Researcher: What is the target, and where does the binder sit?

Modeller: It is a DUF3823 domain-containing protein from Bacteroidota. The site spans several strands and nearby loops. It includes the target's aromatic Y62, Y71, Y96 and Y98, an acidic stretch, and a pair of arginines.

Researcher: The target sequence is: MKKKHIQIYALLILLFALTGSCKKEAGEGGNASIKGKIWVKDYNPNFTVLNGEYPGADEDVYIIYGDDISYGDRLRASPDGSFEFKYLRKGKYTVYVYSKDSTLTSPSLTTSVQVEASVSKNKETVDVGTIEIFE

The starting minibinder, 66 residues long, is: QPPRQNLSPEQRQQAEQQLRETEQEMERRGVLGPPDSGPKLPPGSEAEQENARLKAERRRLKRLLQ

This is the structural model for those sequences.
Amino acid sequence: MKKKHIQIYALLILLFALTGSCKKEAGEGGNASIKGKIWVKDYNPNFTVLNGEYPGADEDVYIIYGDDISYGDRLRASPDGSFEFKYLRKGKYTVYVYSKDSTLTSPSLTTSVQVEASVSKNKETVDVGTIEIFE
Amino acid sequence: QPPRQNLSPEQRQQAEQQLRETEQEMERRGVLGPPDSGPKLPPGSEAEQENARLKAERRRLKRLLQ
Repeated sequence: MKKKHIQIYALLILLFALTGSCKKEAGEGGNASIKGKIWVKDYNPNFTVLNGEYPGADEDVYIIYGDDISYGDRLRASPDGSFEFKYLRKGKYTVYVYSKDSTLTSPSLTTSVQVEASVSKNKETVDVGTIEIFE
Repeated sequence: QPPRQNLSPEQRQQAEQQLRETEQEMERRGVLGPPDSGPKLPPGSEAEQENARLKAERRRLKRLLQ
């Protein structure tokens, strides 16, 4: 291979590496936050009787950064059901919490409740509101 | 209206046994312990759903036994 072609390939590889590293959007390393609350409705197995409802204390809350195929962080909700993911960059996020499946169709009788959130500004706090789940 | 949640001694013993069994299974799965314990599983996977079901059952039993 001619010396000139080797130099061209090296430059192209370098440019590709630089563009790859500059494409990170969602994730940790920023100063934005996403917050919300978990509310639990406690039904009987057939979903015909409401036994009670209360804050989702200690509920696991997950966040997916952008198009990632696994969650980036997980926390437990406070005693009042509140949660907050801090230090986020701008980008798109999916917050999810597990719930009983009120349609009674999933094999585990468990499903995820998912909420999309977008951070468009630095130092933004995005409130996704109350996420209602069944237990 | 009277409280509905007083357990008979037999009902309490059954709930306590169920709690022990639930916590033993969570321990075998590595999900009983600090908040970040256990394997990182794909979102919505059958294993992540089962872990969530066990955690919810544990919370229910602890509330019942309060």

How do they meet?

Modeller: A binder loop runs past target R74, R76 and Y71, while the binder's second helix crosses target Y96 and Y98 and reaches target E59 and D60. All the structures and binding effects here are computed predictions, not laboratory measurements. Residues belong to the binder unless we assign them to the target.

Researcher: The first candidate is Q18E+K55I+R58Q. In the second helix, K55 forms a salt bridge with target D60, near the like charge of target R74. Neither R58 nor Q18, in the first helix, has a steady partner.

Modeller: It is predicted to bind worse, so the starting design remains the current lead. I55 only grazes target D60 and R74, and the other two stay unengaged. Trading a salt bridge for a hydrocarbon in polar surroundings may be the cost, though that change isn't isolated.

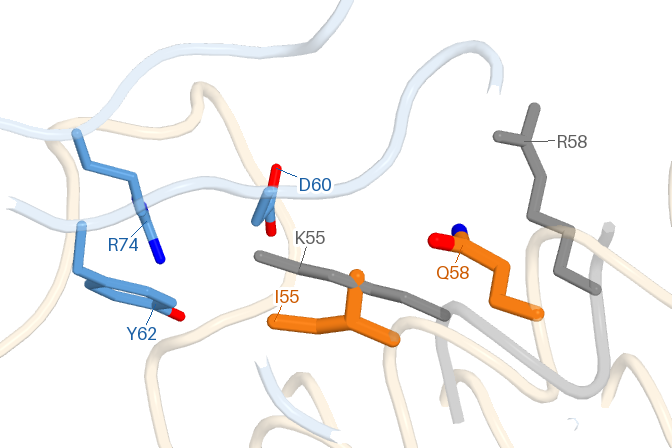
K55I and R58Q near target D60, Y62 and R74, with old side chains gray, new ones orange and target residues blue. Only one of the repeated predictions is pictured each time, with dashes for its possible hydrogen bonds; the text follows the consensus of the predictions, so the two can differ.

Researcher: What about K40I+K55E? K55 pairs with target D60, while K40, in the loop, rests against target Y71 and hydrogen-bonds to its backbone.

Modeller: The predicted effect is negative. I40 keeps the packing without the hydrogen bond. E55 forms a salt bridge with target R76 but lies near target D58 and D60, whose repulsion may outweigh it.

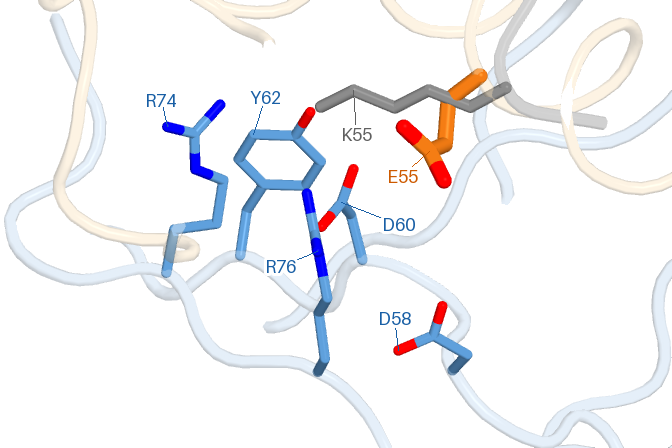
K55E among target D58, D60, R74 and R76.

Researcher: And K40W alone, replacing that same lysine against target Y71?

Modeller: Predicted affinity is about unchanged, so the change is dropped. W40 lies against target Y71 and G72, and its broad ring perhaps makes up for the missing hydrogen bond.

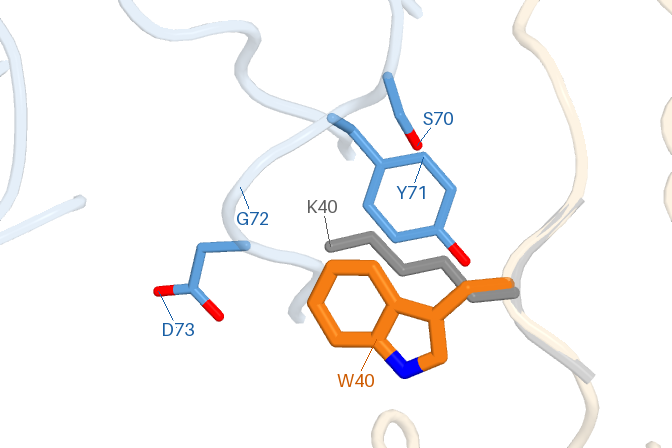
K40W beside target S70, Y71 and G72.

Researcher: Next is Q49A+K55Q. The helix residue Q49 contacts target Y98 and T110 and hydrogen-bonds to target S108; K55 has its salt bridge to target D60.

Modeller: This is expected to enhance affinity and becomes the current lead. A49 still meets target Y98 and T110, Q55 brushes target D60 and R76, and E46 now contacts target P107 and hydrogen-bonds to target S108. Alanine may make room for E46, and neutral, polar glutamine may suit a patch of mixed charges, but their contributions can't be separated.

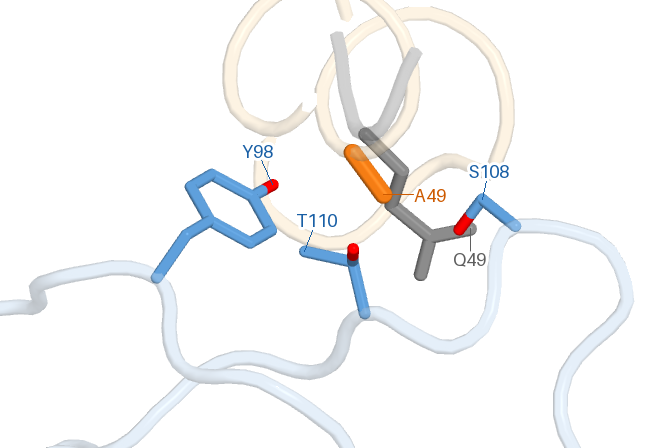
Q49A with target Y98, S108 and T110.

Researcher: From there, what does K40E+A56G do? K40 still bonds to the backbone of target Y71, and A56 only just reaches target E135.

Modeller: The modelled interaction gets weaker. E40 bonds to target S70 instead, and G56 has no steady contact. R59 gains a salt bridge to target D60, but G33, S37 and E46 lose hydrogen bonds. Glycine may loosen the helix, or glutamate may pull the loop out of place.

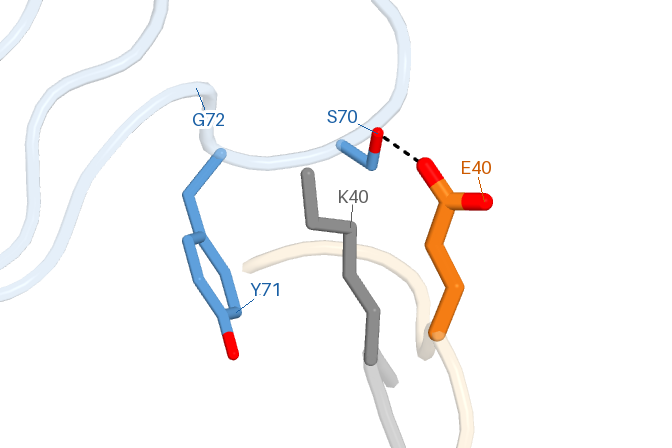
K40E near target S70, Y71 and G72.

Researcher: What about S37T? This loop serine makes a backbone hydrogen bond to target R74.

Modeller: It is predicted to bind better, and T37 joins the current lead. The same bond persists, so the contacts don't explain the gain. Threonine's branched side chain might steady the loop.

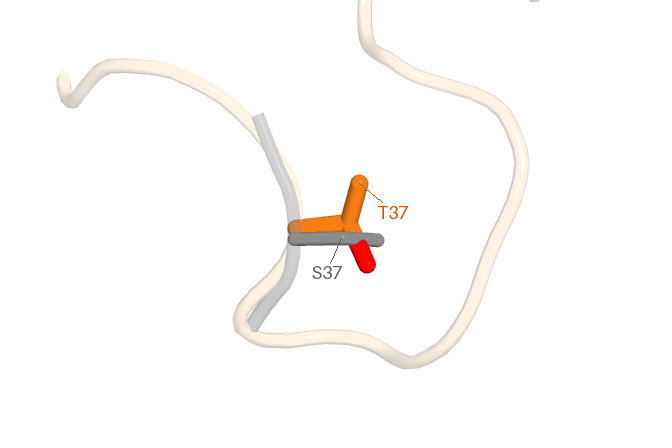
S37T, with no target residue close enough to be drawn.

Researcher: Consider P34W+L41I+R59H. In the loop, P34 skims target R74 and R76, and L41 skims target Y71. R59, on the helix, bonds to the backbone of target D58 and forms a salt bridge with target E59.

Modeller: That is expected to reduce affinity sharply. The binder can't be placed reliably, so its new contacts are unknown. Histidine, shorter and mostly uncharged, plausibly fails to hold the acidic stretch, though the loop changes may contribute.

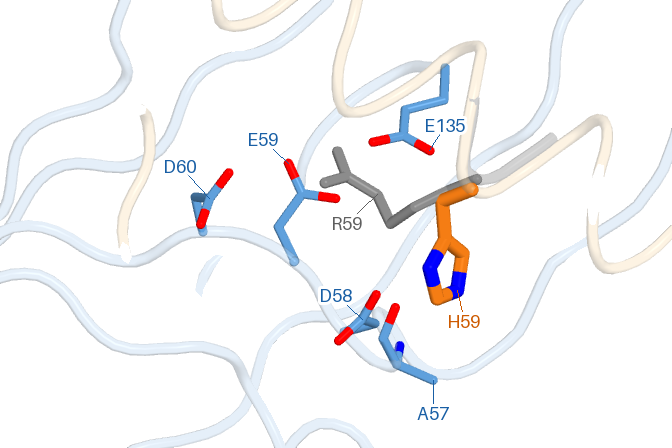
R59H laid onto the earlier design's pose, near target D58, E59 and D60.

Researcher: How does A49I+R53Q+R58K fare? A49 sits against target Y98 and T110, R53 lightly touches target S108 and T110, and R58 has no steady partner.

Modeller: The predicted effect is neutral, and the current lead stays. I49 keeps alanine's partners and K58 remains free. Q53 hydrogen-bonds to target S108 and T110 while E46 loses contacts with target P107 and S108, so gains and losses may cancel.

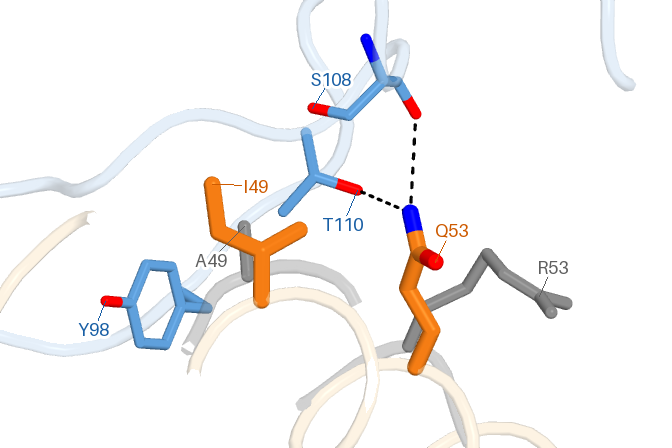
A49I and R53Q with target Y98, S108 and T110.

Researcher: And E48I? This helix glutamate nestles against target Y62, Y96 and Y98, hydrogen-bonding to the latter two.

Modeller: It is predicted to bind far worse, with no dependable placement. As a lone change, it points directly to E48. The carboxylate probably anchors the helix by accepting hydrogen bonds from the tyrosine hydroxyls, which isoleucine cannot do. An aromatic patch need not call for a hydrophobic partner.

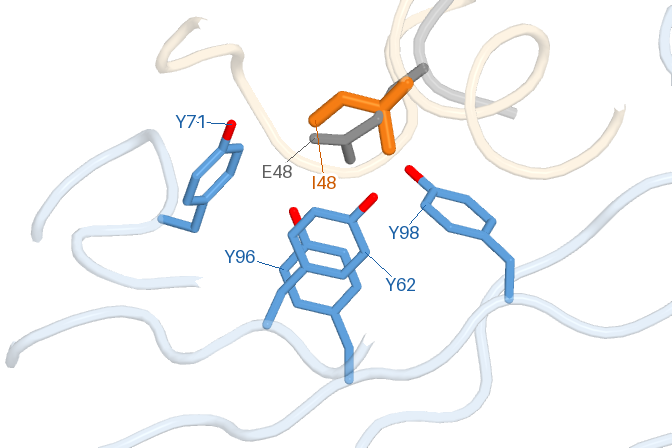
E48I among target Y62, Y71, Y96 and Y98.

Researcher: Next is L41V+E46R+R53F. E46 contacts target P107 and bonds to target S108. L41 grazes target Y71, and R53 grazes target S108 and T110.

Modeller: The predicted effect is strongly negative, and the binding arrangement becomes uncertain. Arginine may be unable to replace E46's hydrogen bonds, but any of these changes could be responsible.

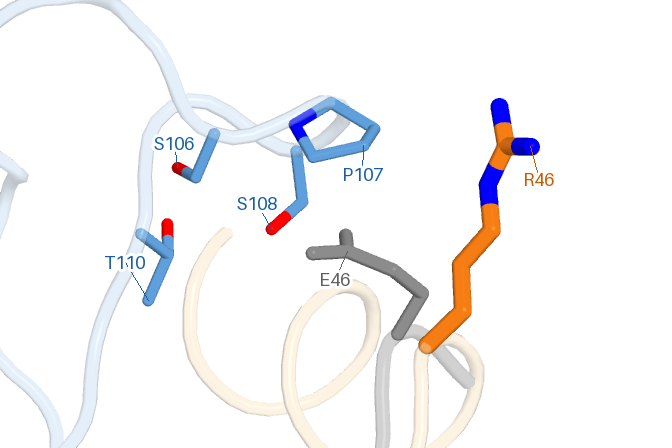
E46R near target P107, S108 and T110.

Researcher: What does P35E do? This loop proline lies along target R74, L75 and R76, with a backbone hydrogen bond to target R74.

Modeller: It is expected to hurt. E35 scarcely reaches target R74 despite their opposite charges, although K40 picks up contact with target S70. Proline's shape and rigidity probably matter more here than charge.

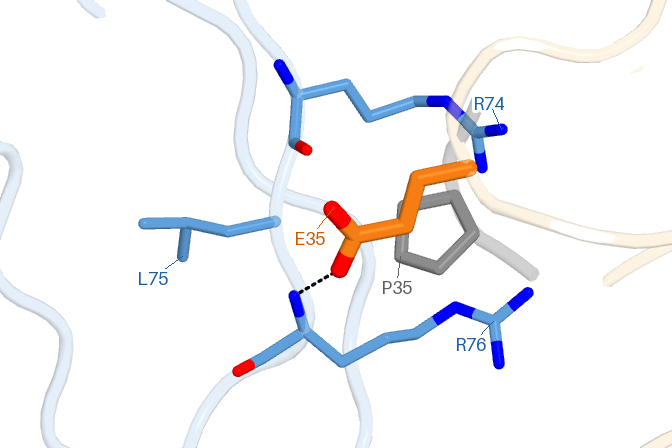
P35E beside target R74, L75 and R76.

Researcher: And L41F alone, at the loop leucine that brushes target Y71?

Modeller: The modelled interaction weakens, so leucine stays. F41 makes only glancing contact with target S70, and P43 comes away from target I69. The larger ring may displace the loop in this pose.

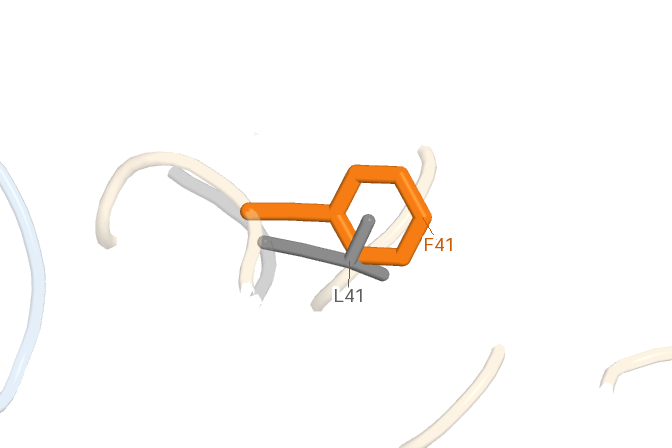
L41F, with no target residue near enough to be drawn.

Researcher: What about A49Q+Q55I? A49 rests on target Y98 and T110, and Q55 lightly contacts target D60 and R76.

Modeller: This candidate is predicted to bind much worse and has no trustworthy pose. It recreates the Q49 and I55 pairing of the first candidate, suggesting that this combination suits the site poorly, without showing which residue matters more.

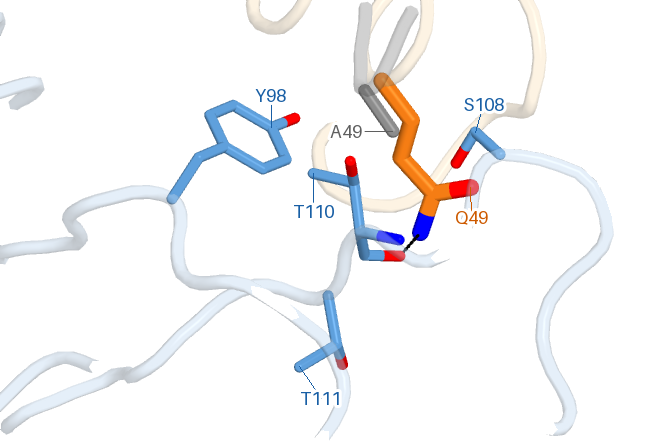
A49Q with target Y98, S108 and T110.

Researcher: Consider P2Q+D36Q+E46P. P2, near the chain's start, touches target Y54, D36 in the loop skims target R74, and E46 engages target P107 and S108.

Modeller: It is expected to reduce affinity greatly. The binder shifts, and although Q36 hydrogen-bonds to target D73 and R74, neither Q2 nor P46 holds a contact. K40 loses its bond to target Y71, and P43 leaves target I69 and S70. Losing E46's bonds is one plausible cause among several.

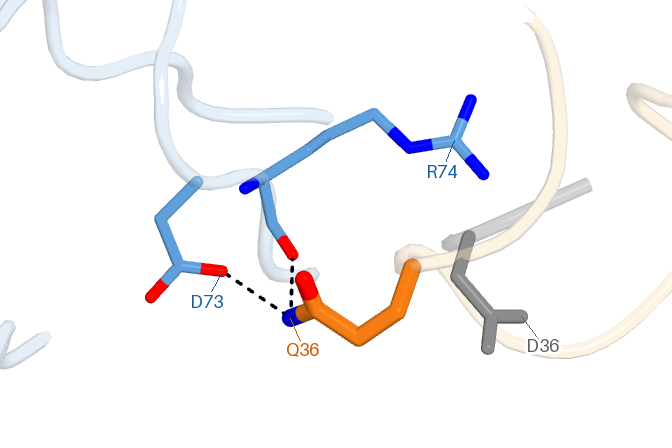
D36Q beside target D73 and R74.

Researcher: What does A49L do alone, where alanine meets target Y98 and T110?

Modeller: Modelled binding stays about level, and the current lead is unchanged. L49 adds contact with target S108, K40's bond moves from target Y71 to G72, and P43 leaves target I69 and S70. Extra helix packing may be offset by the loop's losses.

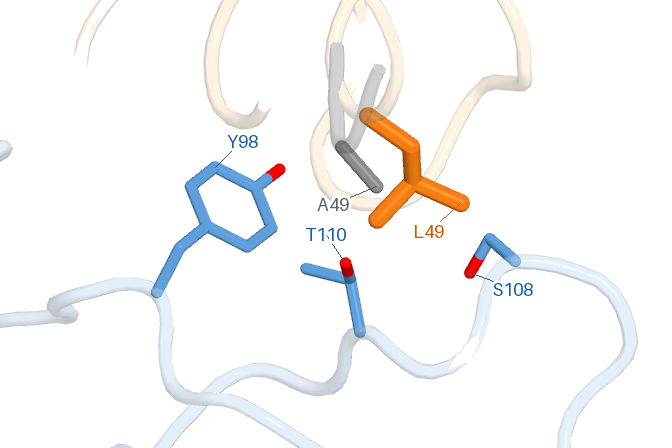
A49L against target Y98, S108 and T110.

Researcher: And L41F+A49L+R58Q? L41 grazes target Y71, A49 meets target Y98 and T110, and R58 has no steady contact.

Modeller: The predicted effect is positive, making this the current lead. The pose shifts: Q58 hydrogen-bonds to target R76, L49 keeps alanine's partners, and F41 brushes target S70, Y71 and Y96. G33 and P35 give up their backbone bonds, while V31 and P34 engage target R74 and D36 bonds to target Y71.

Alone, L41F is expected to hurt and A49L to be neutral, and Q58 finds no partner in the first candidate. The changes may therefore depend on one another, with glutamine approaching target R76 more easily than a positively charged arginine could.

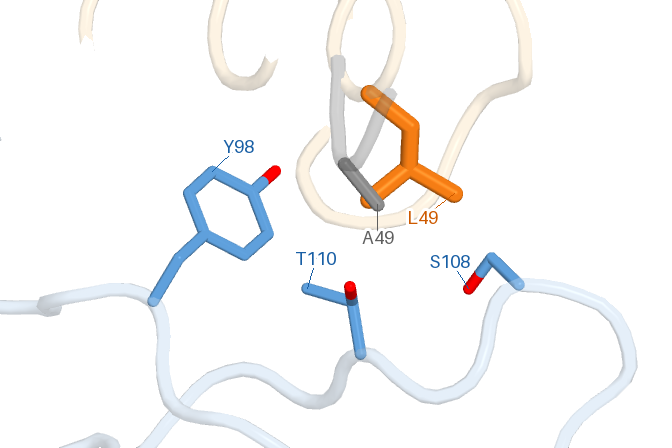
A49L in this combination, with target Y98, S108 and T110.

Researcher: From that design, what about K40Y+L49V+R59K? K40 leans on target Y71, and L49 on target Y98 and T110. R59 bonds to the backbone of target D58 and forms salt bridges with target E59 and D60.

Modeller: The modelled interaction gets much weaker, and no reliable pose emerges. Lysine keeps the charge but lacks arginine's reach and broad hydrogen-bonding group, and valine favors helices less than leucine does. Either could contribute, as could Y40.

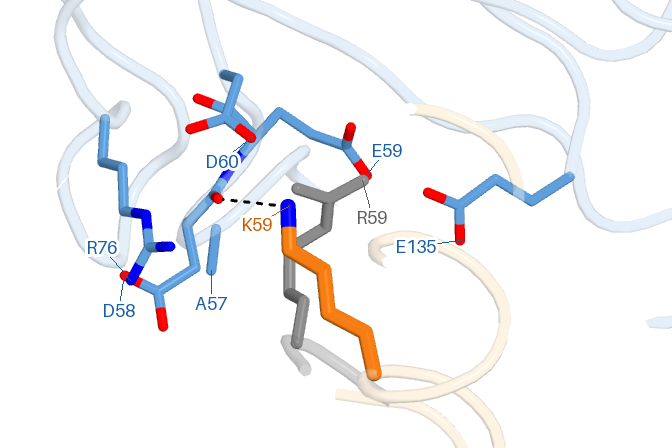
R59K near target D58, E59, D60 and R76.

Researcher: Next is K40S+E48V+L49F. K40 and L49 have those same contacts, while E48 sits against target Y71, Y96 and Y98, bonding to the latter two.

Modeller: It is expected to hurt badly, leaving the binder's position unresolved. Valine removes the carboxylate just as E48I does, which is probably enough, so this says little about S40 or F49.

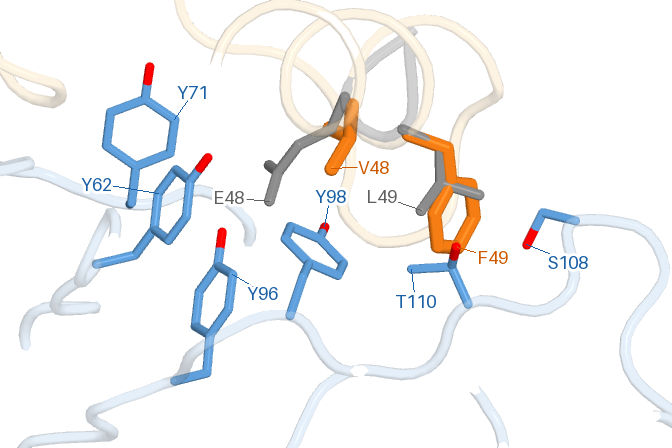
E48V and L49F laid onto the earlier design's pose, near target Y71, Y96, Y98 and T110.

Researcher: How does Q1K+K40M+R59K fare? Q1 just reaches target Y54, K40 contacts target Y71, and R59 holds target D58, E59 and D60.

Modeller: It is predicted to bind far worse. K1 still grazes target Y54, and M40 has no steady partner. K59 keeps the salt bridge to target D60, near the like charge of target R76, but loses target D58 and E59. The binder shifts, gaining contacts at L49 and R53 and losing others at P2, V31 and P34. This again suggests that charge alone cannot replace R59, though the change isn't isolated.

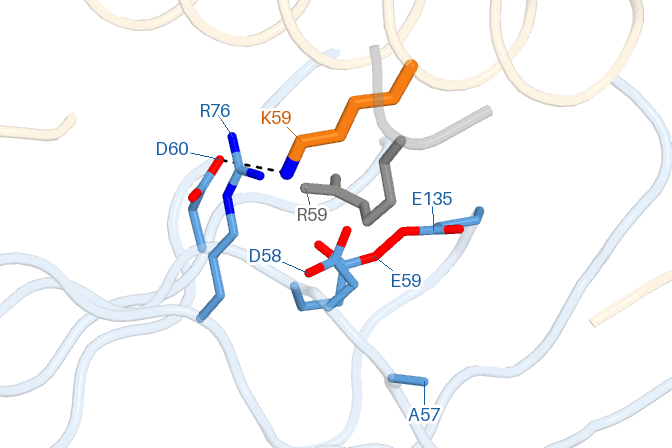
R59K with target D58, E59, D60 and R76.

Researcher: Which design is best overall?

Modeller: The one carrying S37T+L41F+Q49L+K55Q+R58Q relative to the start. It is predicted to bind far better than the starting design, and its interface is modelled with confidence.

Its sequence is: QPPRQNLSPEQRQQAEQQLRETEQEMERRGVLGPPDTGPKFPPGSEAELENARLQAEQRRLKRLLQ

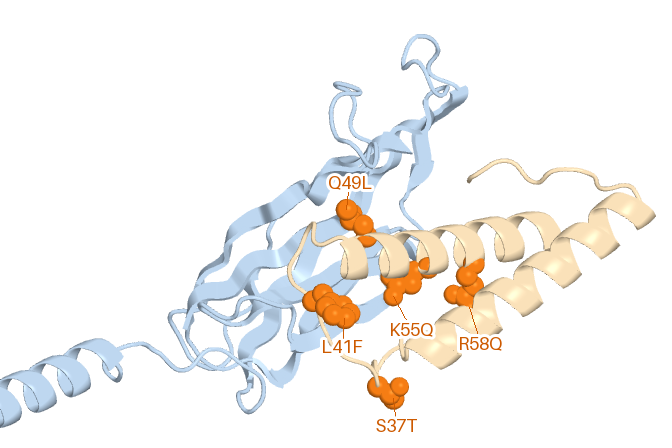
The whole final complex, with the target pale blue, the binder pale orange and side chains that differ from the start as orange spheres.

Researcher: What does this target want from a binder?

Modeller: The predictions favor a helix with polar anchors. The clearest is E48, hydrogen-bonded to target Y96 and Y98. Arginine at 59 appears to suit target D58, E59 and D60, although its replacements all come with other changes. Between them, L49 and A52 cover target Y98, and position 49 also tolerates alanine or isoleucine. Where the target's charges mix, around D60, R74 and R76, the best design uses neutral glutamines: Q55 bonds to target Y62, and Q58 to target R76.

In the loop, the predictions favor backbone hydrogen bonding to target R74, proline at 35, threonine at 37, and a side chain at 40 that can lie against target Y71. F41 is favored only alongside L49 and Q58.

They argue against a hydrophobic residue at 48 or glutamate at 35. Less directly, they also discourage isoleucine or glutamate at 55, and replacing E46 or R59.